Side-chain swaps in a nanobody designed against CutA

Target, the divalent-cation tolerance protein CutA from Chlamydiota: MSGEMIEIHWTSGSLDEARRISRYLVQERYVACAQIIPWVESIYMWDNKLETAQESKIIFKTRAENYDKIKTAIEQNCKYEVPEITWVKIDGGNKSYMDWLQASTFVEALSH

Starting nanobody (VHH): EVQLVESGGGLVQAGGSLRLSCVASGITVRIALLAWYRQPPGNERDWVATIYGDRTAYADSVKGRFTVSRDNAKNTLYLQMNSLEPEDTATYYCWDVRNLIWGQGTLVTVSS

This is the structural model for those sequences.
Amino acid sequence: MSGEMIEIHWTSGSLDEARRISRYLVQERYVACAQIIPWVESIYMWDNKLETAQESKIIFKTRAENYDKIKTAIEQNCKYEVPEITWVKIDGGNKSYMDWLQASTFVEALSH
Amino acid sequence: EVQLVESGGGLVQAGGSLRLSCVASGITVRIALLAWYRQPPGNERDWVATIYGDRTAYADSVKGRFTVSRDNAKNTLYLQMNSLEPEDTATYYCWDVRNLIWGQGTLVTVSS
């Protein structure tokens, strides 16, 4: 999956958490951008009960090599024990945007 | 006003080496987010390498053969290309990623 661009989908229980972690990942250039949907309603079965939760949804655009690092950063800093951190491959896009996406991200951490 | 001027292209035999230069004005290359792209004849441009601070990233097709660097005193970005192959034939561009400014390009032709 080297060189492939992906969308990472993260669901956060807090908009403040979503903003804080997203700013870190963008500033470190582990992701090119973070799109925050500040309010989503999640409906699911948990412990045989129908549950509803109000959450924030974040979509990161980045290179596939960065998934594990981003997952770890989220897991170590988020409130949920088991957050959604899934990904899908970006199969295409307008050339100028895809160029920017690729040039804006790095795998290795900043030295300082 | 940002300007980027590439030079150093030419005709080289397979297995040879070439160093490209990108002289910048209107930005400081020490702190800039800069990339090399190449456009093979009849094809869309492809990402080659990015440099930002002490971080570099390379396309899989050039890893181990190409090295991006800069000379801060000359405000110049370099691309050292070793072990050149005919598929490296392209017009090479430098790109100021933040300002979305492209250079005019320098043609590299690798003969078999």

The site on CutA centers on a helix carrying Lys95, Asp99, Trp100, Gln102 and Ala103, and on Phe106 in the following loop, with Glu28 and Arg29 alongside. The nanobody's framework and CDR3 lie along the helix, while CDR1 and CDR2 gather around Phe106. Numbering is sequential along each chain, without an antibody scheme. All structures and binding effects here are computed, and none is measured. Each mutant is built on the current lead, initially the starting nanobody, and compared with it.

The first mutant has threonine in place of Arg55 (CDR2) and histidine in place of Arg98 (CDR3). Arg55 hydrogen-bonds to the backbone of CutA's Glu28 and lies against Phe106, while Arg98 sits near the like-charged Arg29. Predicted binding is greatly reduced, and the model finds no reliable binding mode. Threonine is probably too short to stand in for arginine, though either swap could be responsible.

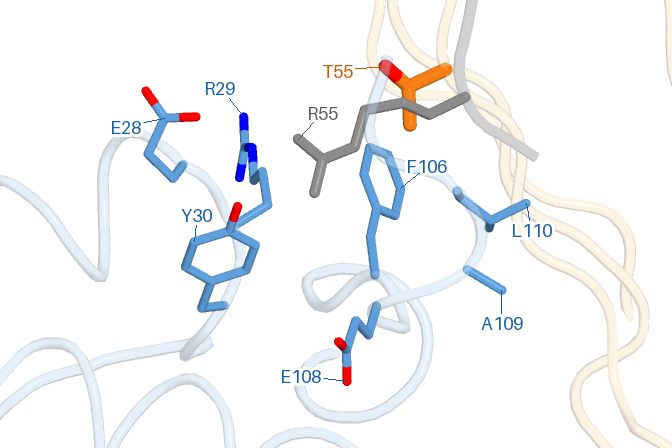
Threonine in place of Arg55 near CutA's Glu28, Arg29 and Phe106, with the old side chain gray, the new one orange and target residues blue. Here and below, any dashes link polar atoms that lie close in one sampled model; the text counts only contacts that most of the models share.

Glutamate in place of Asp54 lengthens a CDR2 side chain that has no lasting contact with CutA. The swap is predicted to be harmless but brings no gain. Glutamate keeps the charge and finds no steady partner either, so the target probably sees little difference.

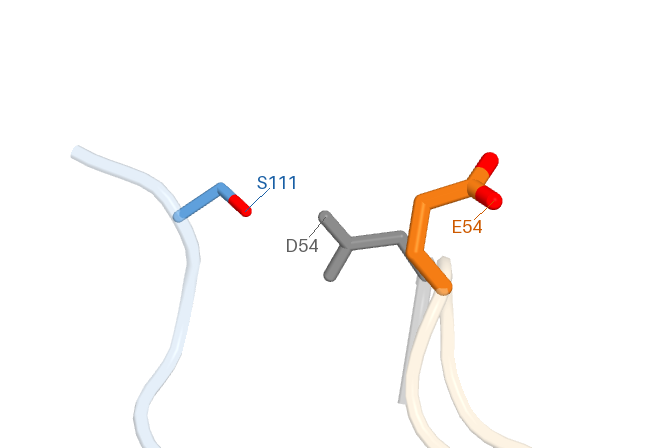
Glutamate in place of Asp54, with CutA's Ser111.

Serine in place of Arg30 removes a charge from CDR1, at a position that does not consistently touch the target. Predicted binding is essentially unchanged. Serine also stays clear of CutA, which likely explains why so different a side chain is tolerated.

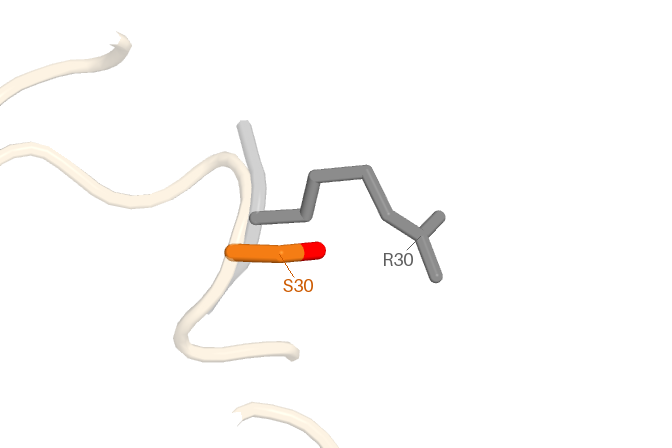
Serine in place of Arg30, with no target residue near enough to draw.

Glutamine in place of Leu33 makes a CDR1 side chain polar where it rests on CutA's Phe106. This is predicted to be harmless, and the current lead stays. Glutamine keeps the ring contact and hydrogen-bonds to the target's Arg29 and Ala103 backbone, while the nanobody's Tyr52 also bonds to Arg29. The new bonds may only repay the cost of taking polar groups out of water.

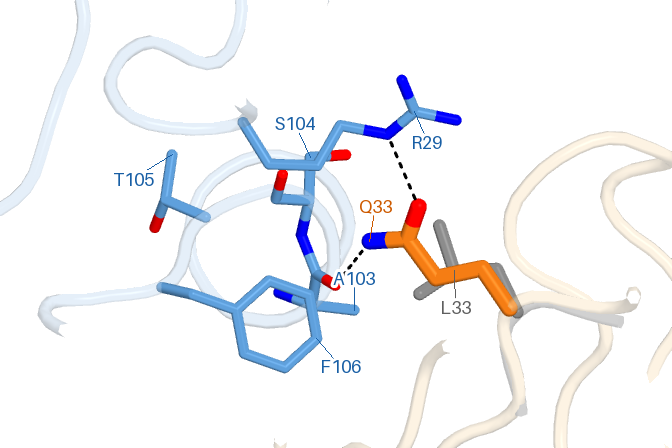
Glutamine in place of Leu33, beside CutA's Arg29, Ala103 and Phe106.

One mutant combines glycine in place of Thr50 with asparagine in place of Tyr52, both in CDR2. Thr50 touches CutA's Ala103 and Phe106, and Tyr52 touches Arg29 and Phe106. The pair is predicted to be very harmful, leaving the placement of the nanobody uncertain. Shrinking both side chains plausibly removes too much of the surface around Phe106.

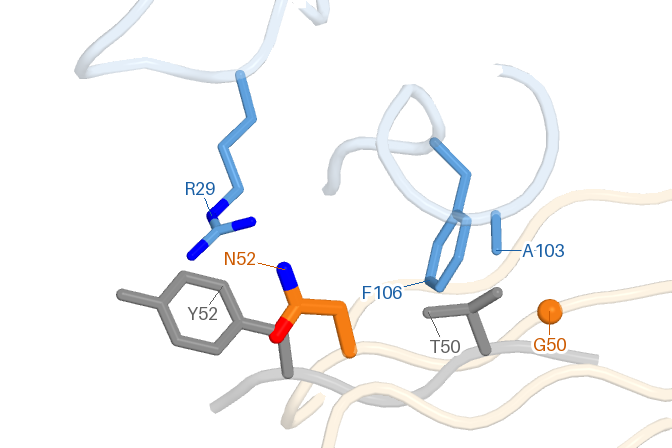
Glycine in place of Thr50 and asparagine in place of Tyr52, near CutA's Arg29, Ala103 and Phe106.

Phenylalanine in place of Leu33 offers CutA's Phe106 an aromatic neighbor instead of an aliphatic one. Predicted binding is reduced, with no dependable structure to inspect. Aromatic rings often pair well, but this space may not suit a wide, rigid group.

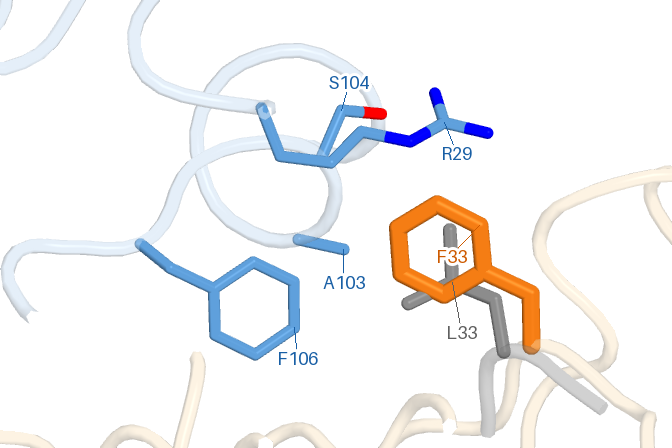
Phenylalanine in place of Leu33, near CutA's Arg29, Ala103, Ser104 and Phe106.

Valine in place of Leu33 puts a smaller hydrophobic residue at the same contact with the target's Phe106. Here predicted binding is sharply reduced, and the model cannot settle on a complex. Valine is shorter and branches next to the backbone, so it may miss a ring that leucine and glutamine both reach.

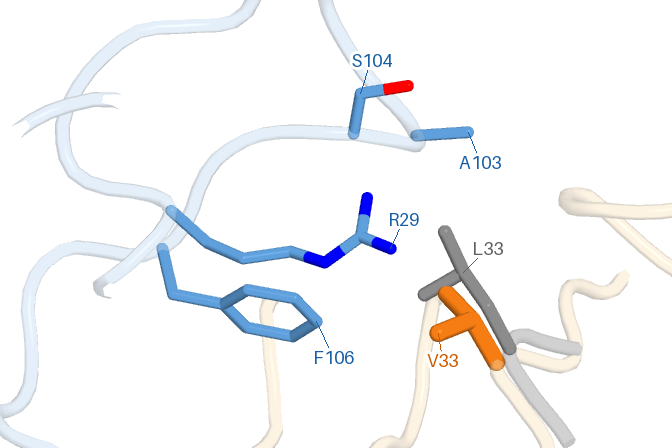
Valine in place of Leu33, with CutA's Arg29, Ala103, Ser104 and Phe106.

Glutamine in place of Leu33 returns, now with tryptophan in place of Arg55. Both original residues touch CutA's Phe106, and Arg55 also bonds to the Glu28 backbone. The combination is predicted to be very harmful and yields no trustworthy pose. Since the glutamine alone is tolerated, suspicion falls on tryptophan, which probably cannot reproduce arginine's flexible reach and hydrogen bonding.

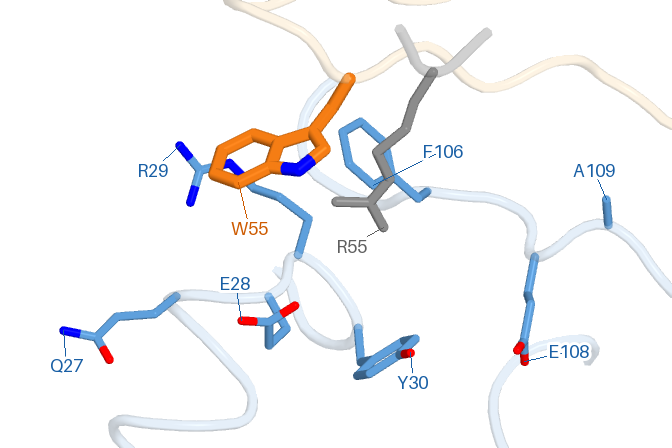
Tryptophan in place of Arg55, near CutA's Glu28, Arg29, Phe106 and Glu108.

Glutamate in place of Tyr52 puts an acid where the tyrosine ring lies against CutA's Arg29 and Phe106. The swap is predicted to be helpful, and this mutant becomes the current lead. Glutamate still touches both residues and adds a salt bridge to Arg29, the likely source of the gain. The nanobody's Arg55 now also sits near Arg29, so the acid may help offset the gathered positive charge.

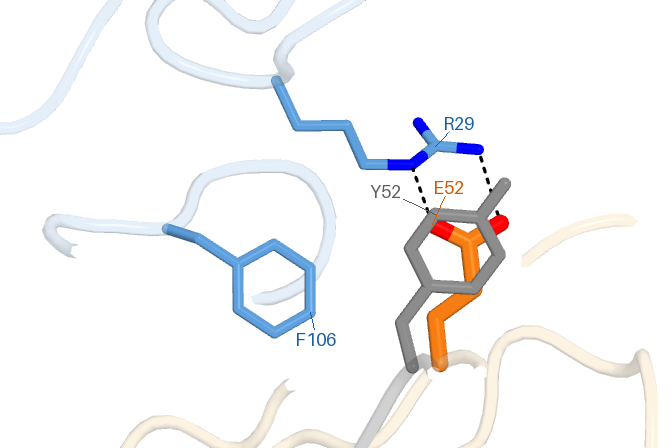
Glutamate in place of Tyr52, beside CutA's Arg29 and Phe106.

Glycine in place of Ala35 removes a CDR1 methyl group that only grazes the target's Ala103. Predicted binding is reduced. Glycine makes no steady contact, and the surroundings shift: the nanobody's Trp47 trades CutA's Arg63 for Ala103, and its Trp95 leaves Asp99. New links from the nanobody's Asp46 to the target's Lys95, and from its Asp54 to Ser111, do not compensate. The methyl may support the neighboring tryptophans.

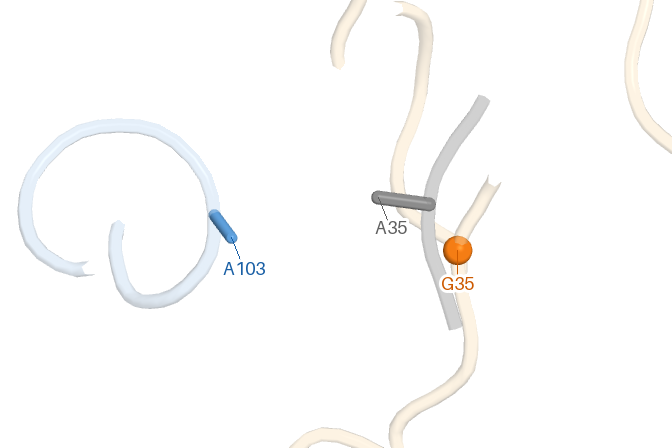
Glycine in place of Ala35, near CutA's Ala103.

Glutamate in place of Leu33 brings another acid toward CutA's Arg29, replacing the leucine that rests on Phe106. The predicted effect is very harmful, and no convincing complex emerges. With the nanobody's Glu52 already paired to Arg29, a further negative charge may be repelled, or left partly buried without a partner.

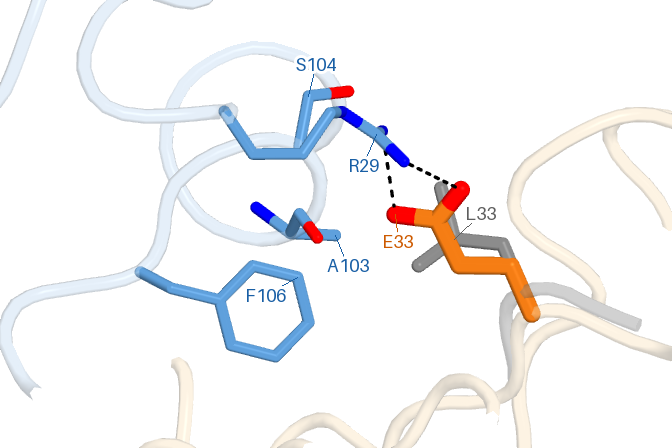
Glutamate in place of Leu33, near CutA's Arg29, Ala103, Ser104 and Phe106.

Isoleucine in place of Thr50 comes together with glycine in place of Glu52. Both old residues touch the target's Phe106, and Glu52 also lies against Arg29 and forms the salt bridge. Predicted binding is greatly reduced, with the pose unresolved. Glycine cannot supply that bridge and isoleucine may crowd the ring, but their effects cannot be separated.

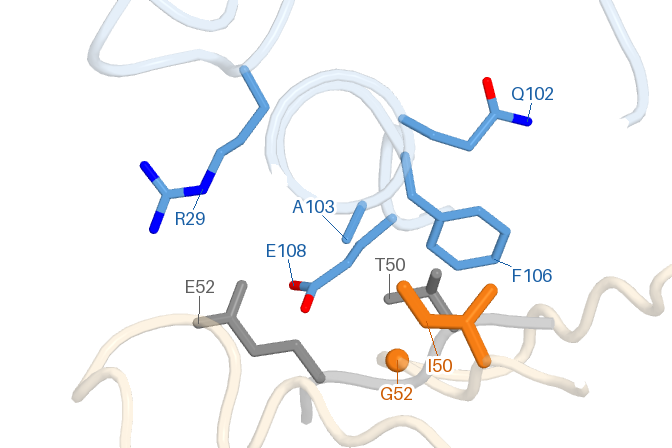
Isoleucine in place of Thr50 and glycine in place of Glu52, near CutA's Arg29, Ala103 and Phe106.

Another CDR2 mutant has threonine in place of Ile51 and isoleucine in place of Ala57. Ile51 only brushes CutA's Phe106, whereas Ala57 sits against it. Predicted binding is improved, and both swaps enter the current lead. Thr51 remains marginal, but Ile57 reaches the target's Arg63 and Val107 as well as Phe106. Elsewhere, the nanobody's Tyr37 gains contact with Ala103 and its Arg55 with Ala109, while its Trp47 leaves Arg63. Fuller packing by isoleucine is a plausible explanation, although neither swap is tested alone.

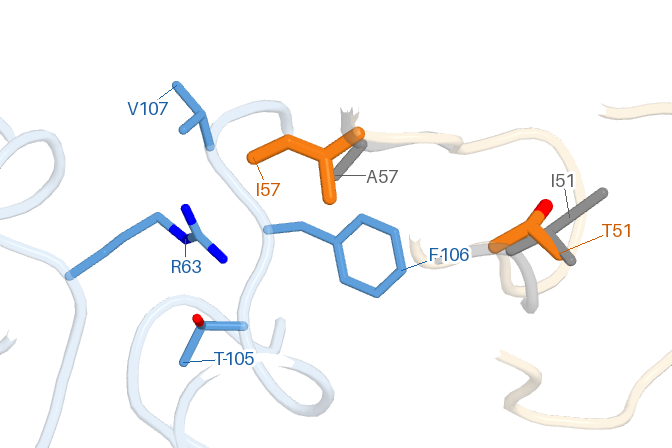
Threonine in place of Ile51 and isoleucine in place of Ala57, with CutA's Arg63, Phe106 and Val107.

Lysine in place of Leu33 is paired with asparagine in place of Glu52. In the current lead, both residues touch CutA's Arg29 and Phe106, with Glu52 supplying the salt bridge. This mutant is predicted to be very harmful to binding, and its orientation is uncertain. Removing an acid while adding a base probably turns attraction to Arg29 into repulsion.

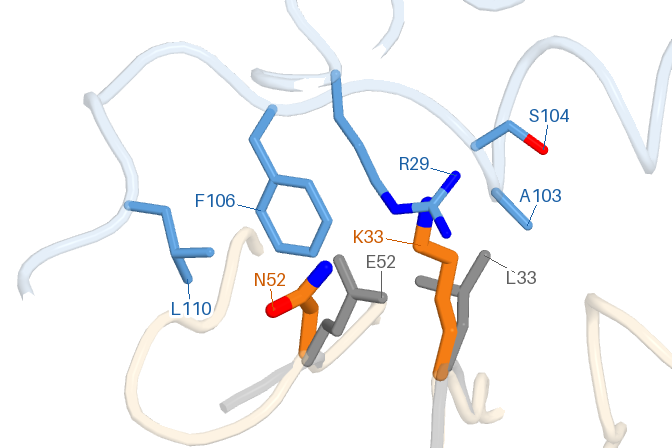
Lysine in place of Leu33 and asparagine in place of Glu52, overlaid on the current lead's pose near CutA's Arg29 and Phe106.

Phenylalanine in place of Leu33 appears again, with valine in place of Thr51. Leu33 lies against the target's Arg29 and Phe106, and Thr51 hardly meets Phe106. Predicted binding is reduced. Phenylalanine keeps leucine's contacts and adds Ser104, while valine stays as peripheral as threonine. The contacts do not explain the loss, but it agrees with the earlier result for phenylalanine alone.

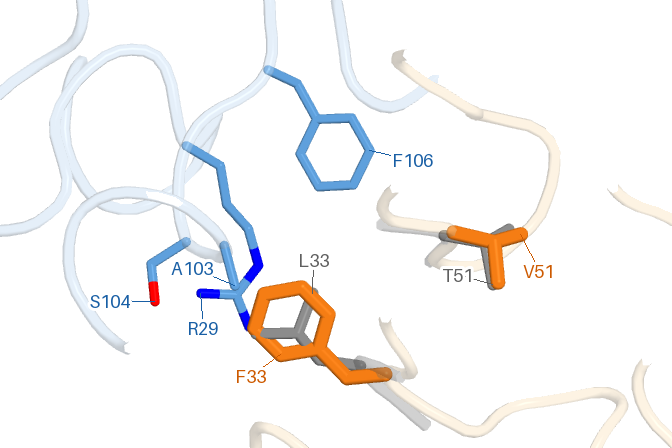
Phenylalanine in place of Leu33 and valine in place of Thr51, near CutA's Arg29, Ser104 and Phe106.

Phenylalanine in place of Arg55 accompanies histidine in place of Thr56. By now Arg55 bonds to the backbones of CutA's Glu28 and Glu108 and lies along Phe106, Glu108, Ala109 and Leu110, close to Arg29. Thr56 only skims Phe106. Predicted binding is severely reduced. Phenylalanine keeps the contacts with Phe106, Ala109 and Leu110 but forms no hydrogen bonds, and histidine remains marginal. The nanobody's Leu33 and Glu52 stop packing against Arg29 and its Tyr37 leaves Ala103, though its Asp60 gains contact with Ser2. The missing backbone bonds probably outweigh any relief from charge repulsion.

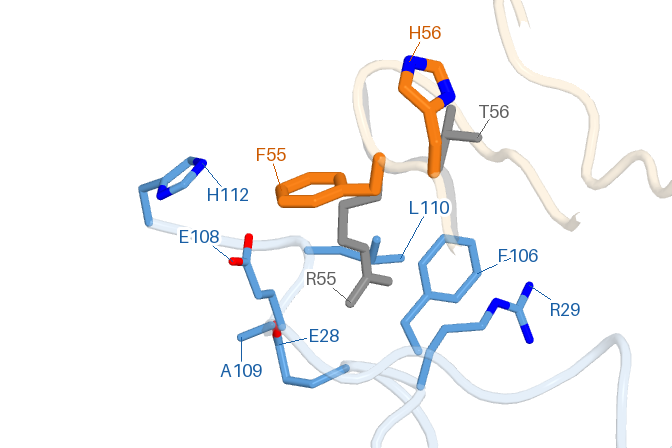
Phenylalanine in place of Arg55 and histidine in place of Thr56, near CutA's Glu28, Arg29, Phe106 and Glu108.

Phenylalanine in place of Thr56 is combined with tryptophan in place of Leu100 in CDR3. The old residues make only glancing contact, Thr56 with CutA's Phe106 and Leu100 with CutA's Trp100. The pair is predicted to be helpful, and both swaps join the current lead. The new tryptophan lies against the target's Ser96 and Trp100, while Phe56 still scarcely touches Phe106. The nanobody's Thr50 loses a hydrogen bond to the Ala103 backbone. The large indole covering more of the helix may account for the gain, but a contribution from Phe56 cannot be excluded.

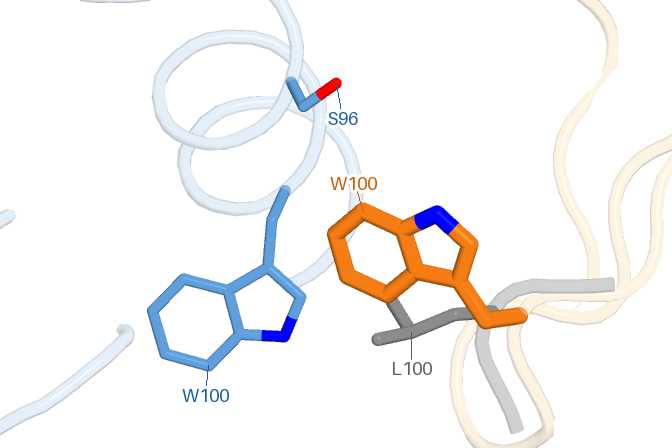
Tryptophan in place of the nanobody's Leu100, beside CutA's Ser96 and Trp100.

Tryptophan in place of Leu33 goes with asparagine in place of Arg55. Leu33 touches CutA's Arg29 and Phe106, and Arg55 bonds to the Glu28 and Glu108 backbones while lying along the loop from Phe106 to Leu110. Predicted binding is greatly reduced, and the model offers no credible arrangement. Tryptophan may be too bulky and asparagine too short, in keeping with other mutants at these positions.

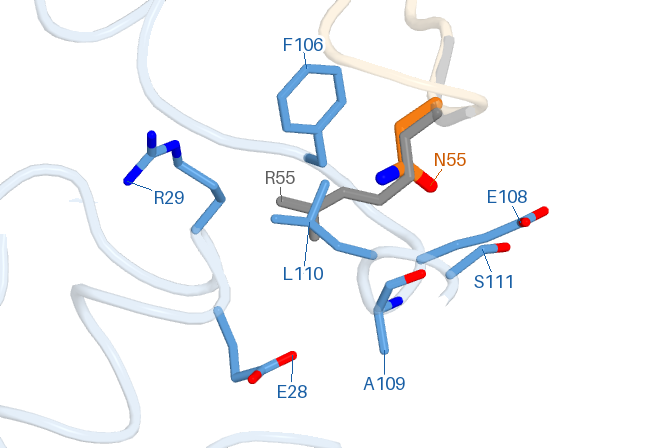
Asparagine in place of Arg55, near CutA's Glu28, Arg29, Phe106 and Glu108.

The best design overall carries Thr51, Glu52, Phe56, Ile57 and Trp100. Its predicted binding is greatly improved over the starting nanobody, and its interface is modeled with confidence.

Final nanobody: EVQLVESGGGLVQAGGSLRLSCVASGITVRIALLAWYRQPPGNERDWVATTEGDRFIYADSVKGRFTVSRDNAKNTLYLQMNSLEPEDTATYYCWDVRNWIWGQGTLVTVSS

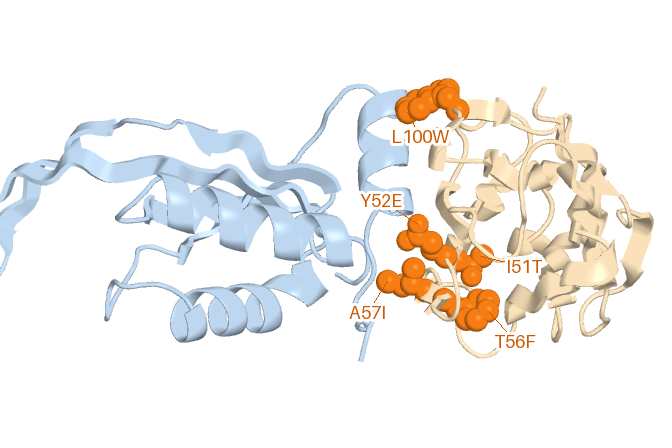
The final complex, with CutA pale blue, the nanobody pale orange and side chains that differ from the start as orange spheres.

Against CutA, the predictions favor a close fit around the target's Phe106, supplied by nanobody positions 33, 50, 52, 55 and 57. Position 33 suits a medium-sized, uncharged side chain, either leucine or, in the starting background, glutamine. Position 52 favors glutamate, paired with CutA's Arg29. Arginine is the best-supported choice at 55, where it reaches the target's backbone, and threonine at 50, although replacements at both are tested only alongside other swaps. Isoleucine at 57 extends the packing to CutA's Arg63 and Val107.

Along the target's helix, the favored design keeps the nanobody's Tyr37, Arg45, Trp47, Trp95 and Val97, none of which is varied here, and has a large aromatic residue at 100. Nanobody positions 30 and 54 tolerate the swaps tried, while 51 and 56 contribute little direct contact. The predictions argue against short, aromatic or charged residues at 33, glycine at 35, and giving up either the salt bridge at 52 or the backbone hydrogen bonds at 55.